A proline in a loop of the target, a DUF4224 domain-containing protein from Betaproteobacteria, sat among aromatic side chains from both chains of the starting antibody Fv. Beside it, the heavy chain covered a leucine-rich surface on the target's helices. All structures and outcomes described here were computed rather than measured, and may not reflect real binding.

Target sequence: MFLTAEEVRQLTNRVQRRAQAVVLNSLGVEHKIRPDGSIIVLRAHVEHLLGAGTPAYRQEREYEIDRSIM

Starting Fv: VH: EVQLVESGGGLVKPGGSLRLSCAASGFNFIFDFMHWVRQAPGKGLEWVSSILVISGDTYYADSVKGRFTISRDNSGNSLFLQMNSLRVEDTAVYYCARSQFVVGPGGFYFILKNWGQGTLVTVSS VL: QSVLTQTPSASGTPGQRVTISCSGSRSNIGRYDVYWFQQFPGAAPQLLIYRNNERPSGVPARFSGSKSDTSASLAISGLRSEDEAHYYCAAYDSSVGGYVFGGGTKVTVL

Backbone model:
Amino acid sequence: MFLTAEEVRQLTNRVQRRAQAVVLNSLGVEHKIRPDGSIIVLRAHVEHLLGAGTPAYRQEREYEIDRSIM
Amino acid sequence: EVQLVESGGGLVKPGGSLRLSCAASGFNFIFDFMHWVRQAPGKGLEWVSSILVISGDTYYADSVKGRFTISRDNSGNSLFLQMNSLRVEDTAVYYCARSQFVVGPGGFYFILKNWGQGTLVTVSS
Amino acid sequence: QSVLTQTPSASGTPGQRVTISCSGSRSNIGRYDVYWFQQFPGAAPQLLIYRNNERPSGVPARFSGSKSDTSASLAISGLRSEDEAHYYCAAYDSSVGGYVFGGGTKVTVL
């Protein structure tokens, strides 16, 4: 259902919860924060996000400027 | 320390079956692509199959479609290859290989990085 | 028949520069990052170069990679006897739907 705390650390490569949230935002991963400060990430969302590509795939965030325009 | 250890290789007659396993040590590969790559004796490397571990999406080389099935456990600790209808040309050392999920600035990518030591499959009458 | 074409052998004396070529197509090297792997006899392949020219930690700077159009190259400067091995290029291929490899180059140190 949700990623475990260890899986969130592995996905974000960060230990601090605040830093984890920053990485989740940059990846476009929806998340919620519980009253105790722990992070909730739906496993199905991560499956869809990573499953959109191949092992050669790279994802860039929506808000980044299209490099073909620069 | 990242280690991948293959097992399950052996001698089998044409038409037979084998099941290979690959175990992760010191990490898991839940967000990674995992692969089987084989090397026939004295020959080069040949991609066999891949799986995106978290989703279970699978991919196969044409030479093995319908005969081989890649799978994994749900926790990202073990990878498997079920090989059916084996042929002499399937004789090879089979490697488990990992494309590591990496977070970069503004996104993610994968790096084909880690290999196990291989397990020998011999298909012979 | 490897999808990527490599020269089958290369040689040099210690201290020389050796260059290995790898030729592909638009469906692989022309679109996707190139890897180089080093393989010693009886051992598994080891990552040498990724993303065309990046070295993982622990790989000496005398190994360098480059890519132009649908071709890639690995150079070994300051050749050493311990560099004697097989070298394989690799890339993802959209037509195959998976990775493809070169046939390997045996580097001999004279």
């Amino acid at each position: 259902m949700f990623l475990t705390a260890e899986e969130v650390r592995q996905l974000t490569n960060r230990v601090q919860r605040r830093a984890q949230a920053v990485v989740l935002n940059s990846l476009g991963v929806e998340h919620k924060i519980r009253p105790d400060g722990s992070i909730i990430v739906l496993r199905a969302h991560v499956e869809h996000l990573l499953g959109a590509g191949t092992p050669a795939y790279r994802q860039e965030r929506e808000y980044e400027i299209d490099r073909s325009i620069m | 320390e990242v280690q991948l250890v293959e097992s399950g290789g052996g001698l089998v007659k044409p038409g037979g079956s084998l099941r290979l396993s690959c175990a992760a040590s010191g990490f898991n590969f839940i967000f990674d692509f995992m692969h089987w790559v084989r090397q026939a004796p004295g020959k080069g490397l040949e991609w066999v199959s891949s799986i995106l571990v978290i989703s279970g999406d699978t991919y196969y080389a044409d030479s093995v479609k319908g005969r081989f099935t890649i799978s994994r456990d749900n926790s990202g600790n073990s990878l498997f290859l079920q090989m059916n209808s084996l042929r002499v040309e399937d004789t090879a050392v089979y490697y488990c290989a990992r494309s590591q999920f990496v977070v970069g600035p503004g996104g993610f990518y994968f790096i084909l990085k880690n290999w196990g030591q291989g397990t020998l499959v011999t298909v012979s009458s | 028949q490897s999808v990527l074409t490599q020269t089958p052998s290369a040689s040099g004396t210690p201290g020389q520069r050796v260059t290995i070529s790898c030729s592909g197509s638009r469906s692989n090297i022309g679109r996707y990052d190139v890897y180089w792997f080093q393989q010693f006899p009886g051992a598994a392949p080891q990552l040498l170069i990724y993303r065309n020219n990046e070295r993982p930690s622990g790989v000496p700077a005398r190994f360098s990679g480059s890519k132009s159009d649908t071709s890639a190259s690995l150079a070994i400067s300051g050749l050493r006897s311990e560099d004697e091995a097989h070298y394989y290029c690799a890339a993802y291929d959209s037509s195959v739907g998976g990775y493809v490899f070169g046939g390997g180059t045996k580097v001999t140190v004279l």

Numbering runs sequentially along each chain rather than by an antibody scheme. Each trial was made from, and compared with, the best design up to that point, called the parent sequence.

The first trial combined heavy-chain F33Y in CDR-H1 with heavy-chain S55K in CDR-H2. The phenylalanine had rested against target Thr54 and Pro55, while the serine had only grazed target Glu47. The complex was predicted to be tighter than with the starting Fv, and both mutations were carried forward. The tyrosine kept the same partners and the lysine lay against Glu47, though heavy-chain His35 lost touch with Pro55. A longer, positive side chain may have suited the glutamate, but neither mutation was tested alone.

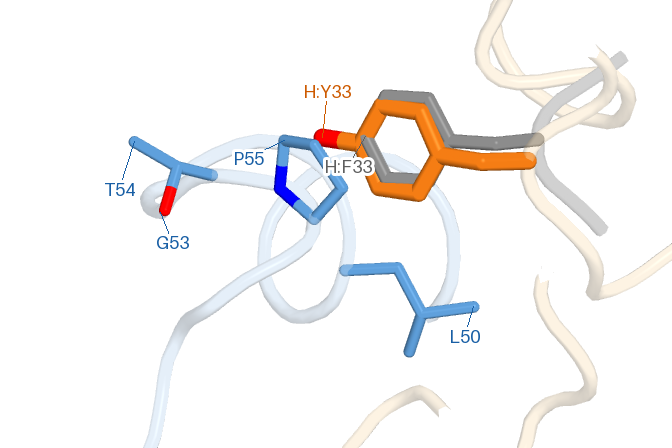
Heavy-chain F33Y, with the old side chain in gray, the new one in orange, and target Leu50, Gly53, Thr54 and Pro55 in blue. Throughout, dashed lines are the polar contacts of just the one model drawn; the discussion ignores those that don't recur across predictions.

Heavy-chain Y33H then replaced that tyrosine against target Thr54 and Pro55. Relative to the parent sequence, it made the modelled interaction far weaker, and the tyrosine stayed. Histidine reached only Pro55, heavy-chain Phe31 and Leu52 came away from target Leu50, and heavy-chain Lys55 left target Glu47. The smaller, more polar ring probably filled this space less well than phenylalanine or tyrosine.

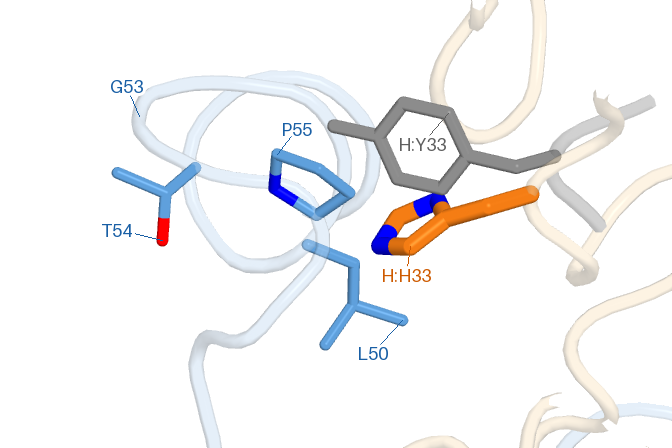
Heavy-chain Y33H beside target Leu50, Gly53, Thr54 and Pro55.

Heavy-chain N28S changed a CDR-H1 asparagine that had made both side-chain and backbone hydrogen bonds to target Gln10. Its predicted effect was to improve binding, and it joined the parent sequence. Serine kept only the backbone bond, and heavy-chain His35 regained target Pro55. The asparagine's additional bond was apparently dispensable, although the contacts did not clearly explain the gain.

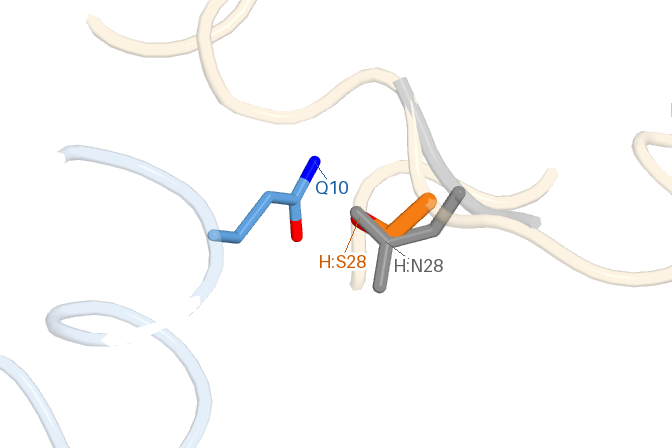
Heavy-chain N28S beside target Gln10.

Heavy-chain F31L altered a CDR-H1 ring that had touched target Leu3, Glu7, Gln10, Leu11, Val46 and Leu50. With leucine installed, the Fv was expected to be an inferior binder, and the mutation was dropped. Leucine held on to Gln10, Leu11 and Leu50 but missed the rest, suggesting that hydrophobicity was not enough and that the patch needed the breadth of a ring.

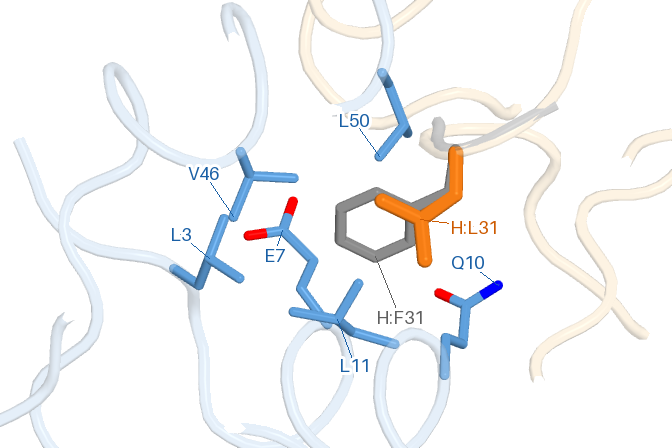
Heavy-chain F31L among target Leu3, Glu7, Gln10, Leu11, Val46 and Leu50.

Heavy-chain F110Y added a hydroxyl to a CDR-H3 ring lying against target Pro55. Computed binding resembled that of the parent sequence, which was retained. Tyrosine made the same contact, and its hydroxyl seemed to be tolerated without adding anything.

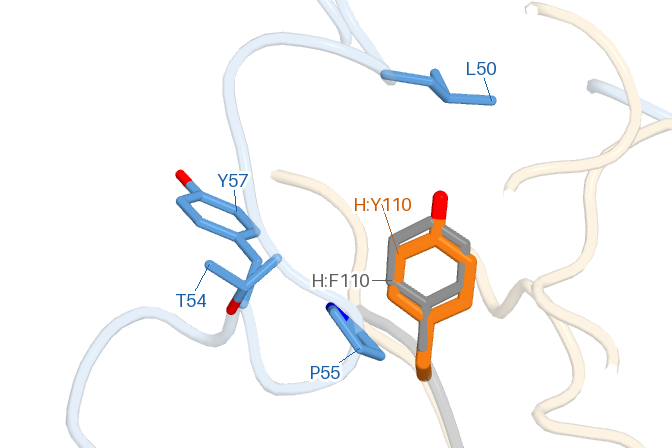
Heavy-chain F110Y near target Leu50, Thr54, Pro55 and Tyr57.

Light-chain Y99F removed the hydroxyl from a CDR-L3 ring that also met target Pro55. Per the model, this probably impaired recognition of the target, so the tyrosine was kept. Phenylalanine still lay against the proline, and the contacts left the hydroxyl's apparent value unexplained.

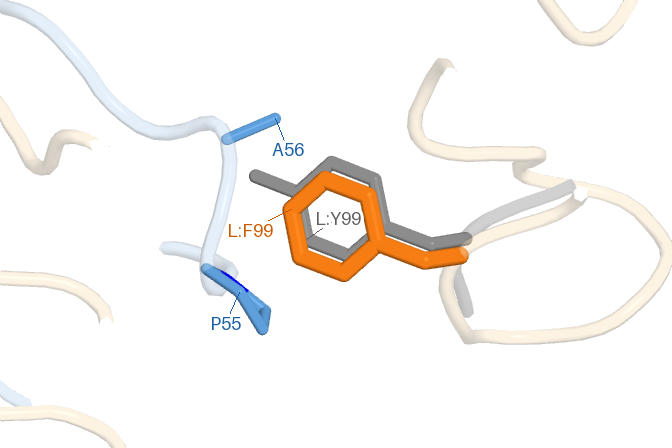
Light-chain Y99F beside target Pro55 and Ala56.

Heavy-chain F101M put a flexible side chain in place of a CDR-H3 ring that had bridged target Leu11 and Leu50. The predicted complex was much looser than with the parent sequence, and the mutation was discarded. Methionine kept Leu11 but lost Leu50, and contacts shifted elsewhere along CDR-H3. A rigid, flat ring was probably better able to span both leucines and steady the loop.

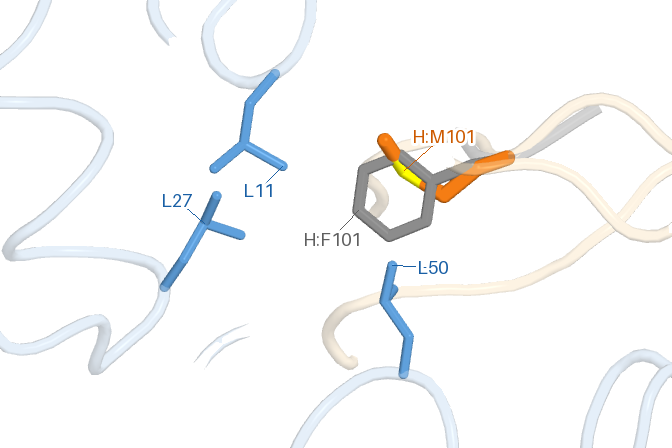
Heavy-chain F101M near target Leu11, Leu27 and Leu50.

Heavy-chain G106H gave a side chain to a CDR-H3 position that had only brushed target Ser26 and Gln59. It made the computed interaction neither stronger nor weaker, and was not adopted. A backbone hydrogen bond to Gln59 appeared, but perhaps counted for little at the edge of the site, where water competes for such bonds.

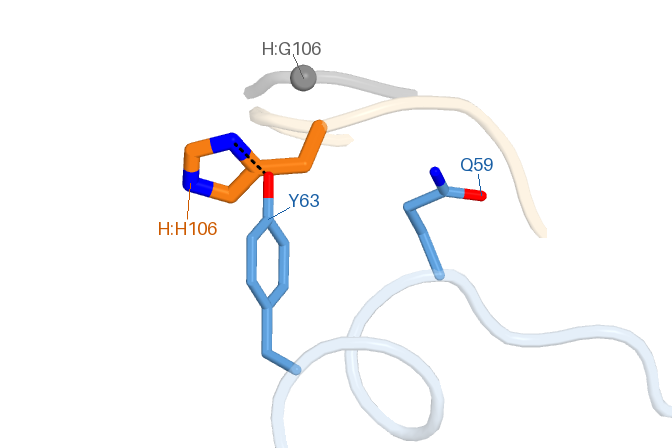
Heavy-chain G106H near target Gln59 and Tyr63.

Heavy-chain I30G removed a CDR-H1 side chain in faint contact with target Glu7, Gln10 and Arg43. Its effect was to reduce predicted binding sharply, so the isoleucine remained. Glycine merely skimmed Gln10, heavy-chain Ser28 lost its hydrogen bond to that residue, and heavy-chain Ile54 left target Val46. The isoleucine may have supported the shape of the loop, which glycine would leave more flexible.

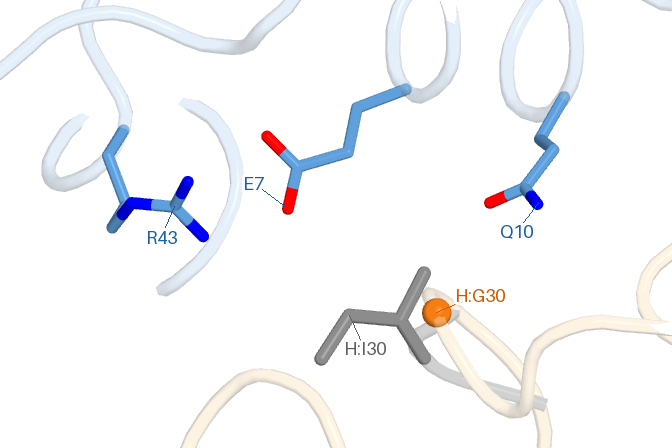
Heavy-chain I30G near target Glu7, Gln10 and Arg43.

Light-chain Y92R placed a positive charge where a CDR-L3 ring had lain along target Thr54, Pro55 and Ala56. With arginine installed, the Fv was modelled as a far poorer binder, and the parent sequence stood. The arginine formed a salt bridge with target Asp66, but the binding orientation shifted, and heavy-chain Tyr33 and His35 both lost Pro55. The new charge pair apparently could not make up for the disrupted packing around the proline.

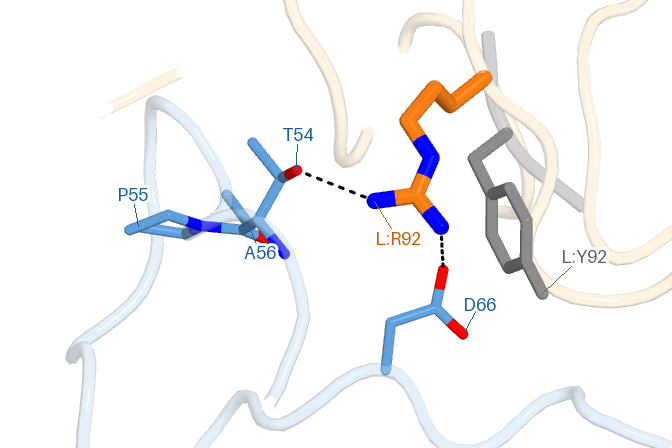
Light-chain Y92R with target Thr54, Pro55, Ala56 and Asp66.

Heavy-chain F101Y added a hydroxyl to the CDR-H3 ring between target Leu11 and Leu50. Predicted binding surpassed that of the parent sequence, and the mutation was carried forward. Tyrosine kept both leucines and formed a hydrogen bond to the backbone of Leu11. Nearby, heavy-chain Phe110 gained target Tyr57, and heavy-chain Val103 traded target Val23 for Thr12. The benefit plausibly came from adding a polar anchor while preserving the ring that methionine had lacked.

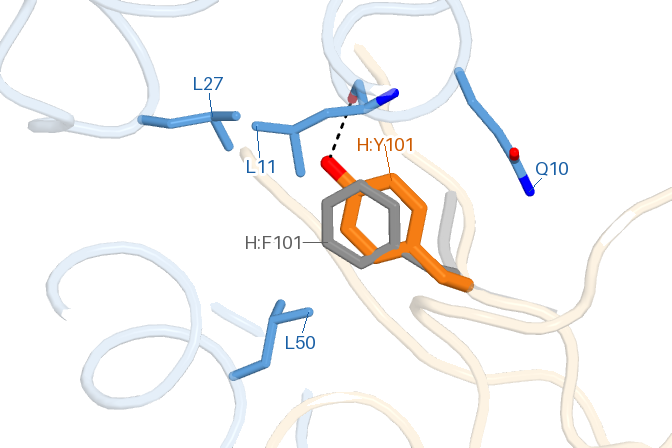
Heavy-chain F101Y near target Gln10, Leu11, Leu27 and Leu50.

The next trial paired heavy-chain F31N with heavy-chain Y109F. The CDR-H1 phenylalanine had covered the patch around target Leu3, Leu11, Val46 and Leu50, and the CDR-H3 tyrosine had leaned on target Arg58. Per the model, the pair probably impaired recognition severely, and neither was kept. Asparagine retained only Leu50, while the new phenylalanine left Arg58 and scarcely reached target Tyr57. A small polar residue on a hydrophobic patch was a likely cause, in line with F31L, but the two effects could not be separated.

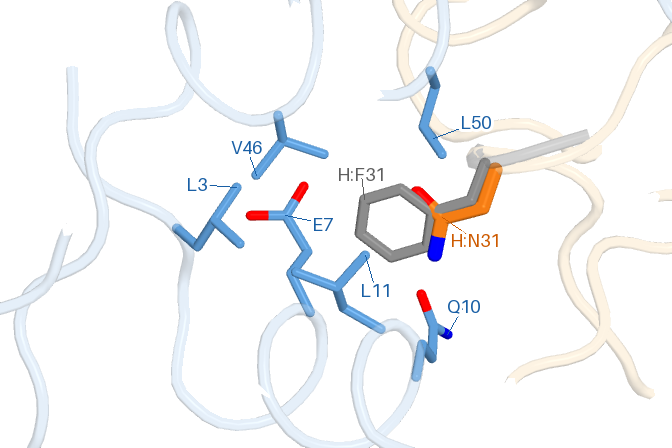
Heavy-chain F31N among target Leu3, Glu7, Gln10, Leu11, Val46 and Leu50.

Heavy-chain G106N returned to the CDR-H3 glycine, by then in glancing contact with target Gln59 and Glu60. The complex was predicted to be about as tight as with the parent sequence, so glycine stayed. Asparagine settled against target Tyr63, and heavy-chain Pro105 gained a backbone hydrogen bond to target Ser26. As with histidine, extra contacts here seemed to matter little.

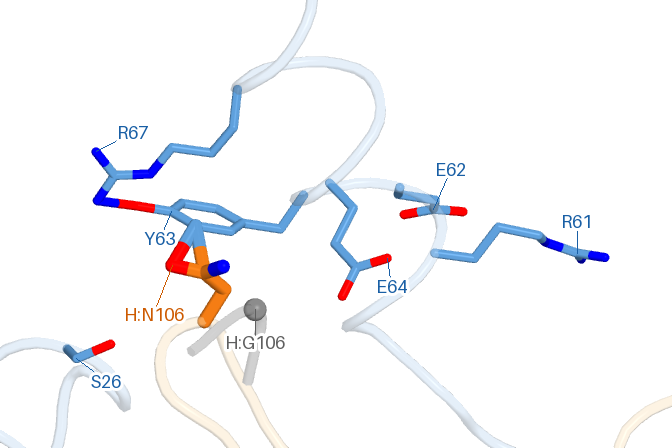
Heavy-chain G106N with target residues including Ser26 and Tyr63.

Heavy-chain I54Y enlarged a CDR-H2 side chain nestled against target Arg43, Val46 and Glu47. Relative to the parent sequence, it made the modelled interaction much weaker, and was rejected. Tyrosine formed a hydrogen bond to Arg43 and exchanged Val46 for target Leu50. However, heavy-chain Ser28, Phe31 and Phe110 lost target Gln10, Leu3 and Tyr57, respectively, suggesting that the bulky ring disturbed the surrounding fit.

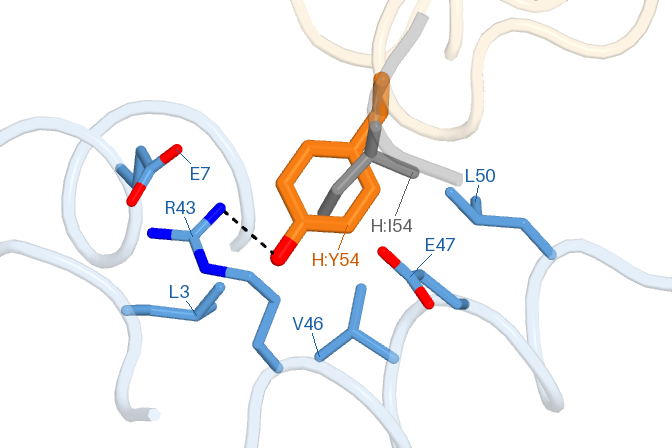
Heavy-chain I54Y with target residues including Arg43, Val46, Glu47 and Leu50.

Light-chain R51Q neutralized a CDR-L2 arginine that had lain against the similarly charged target Arg58. It did essentially nothing to predicted binding, and the parent sequence was retained. Glutamine still touched Arg58, while heavy-chain Phe110 lost target Tyr57. Any relief from repulsion may have been small or offset by that loss.

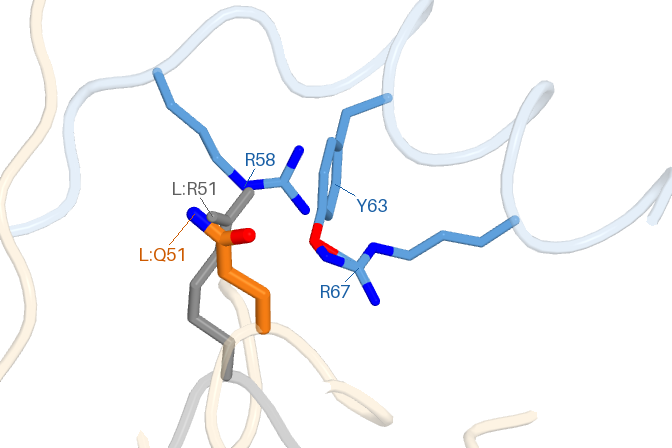
Light-chain R51Q near target Arg58, Tyr63 and Arg67.

The best design overall carried heavy-chain N28S, F33Y, S55K and F101Y, with the light chain unchanged. It was predicted to bind far better than the starting Fv, through a confidently modelled interface.

Final Fv: VH: EVQLVESGGGLVKPGGSLRLSCAASGFSFIFDYMHWVRQAPGKGLEWVSSILVIKGDTYYADSVKGRFTISRDNSGNSLFLQMNSLRVEDTAVYYCARSQYVVGPGGFYFILKNWGQGTLVTVSS VL: QSVLTQTPSASGTPGQRVTISCSGSRSNIGRYDVYWFQQFPGAAPQLLIYRNNERPSGVPARFSGSKSDTSASLAISGLRSEDEAHYYCAAYDSSVGGYVFGGGTKVTVL

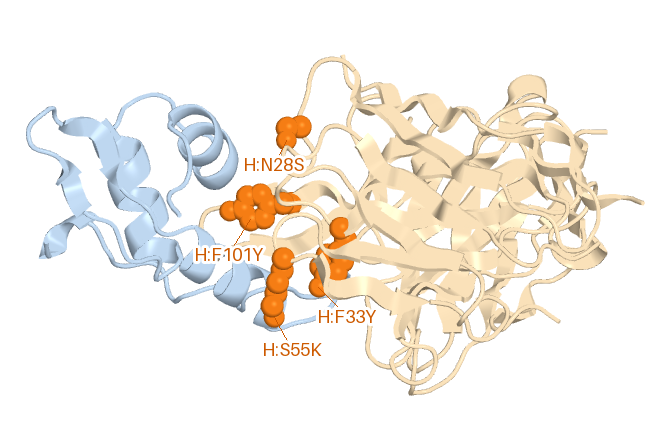
The final complex, with the target in pale blue, the Fv in pale orange and the side chains that differ from the start as orange spheres.

Against this target, the predictions favored aromatic rings on two surfaces. On the helices, these were heavy-chain Phe31 and Tyr101 across target Leu11 and Leu50, with the tyrosine also bonding to the backbone. Around target Pro55, they were heavy-chain Tyr33, light-chain Tyr92 and Tyr99, and either phenylalanine or tyrosine at heavy-chain position 110. In support, the predictions favored heavy-chain Ser28, Ile30 and Ile54, and possibly heavy-chain Lys55 beside target Glu47.

The changes to avoid were smaller or non-aromatic replacements for the central rings, loss of the light-chain Tyr99 hydroxyl, glycine at heavy-chain position 30 and a bulky ring at heavy-chain position 54. Mutations at heavy-chain position 106 and light-chain position 51 made little difference. A new hydrogen bond or salt bridge accompanied better predicted binding only where the aromatic packing was preserved.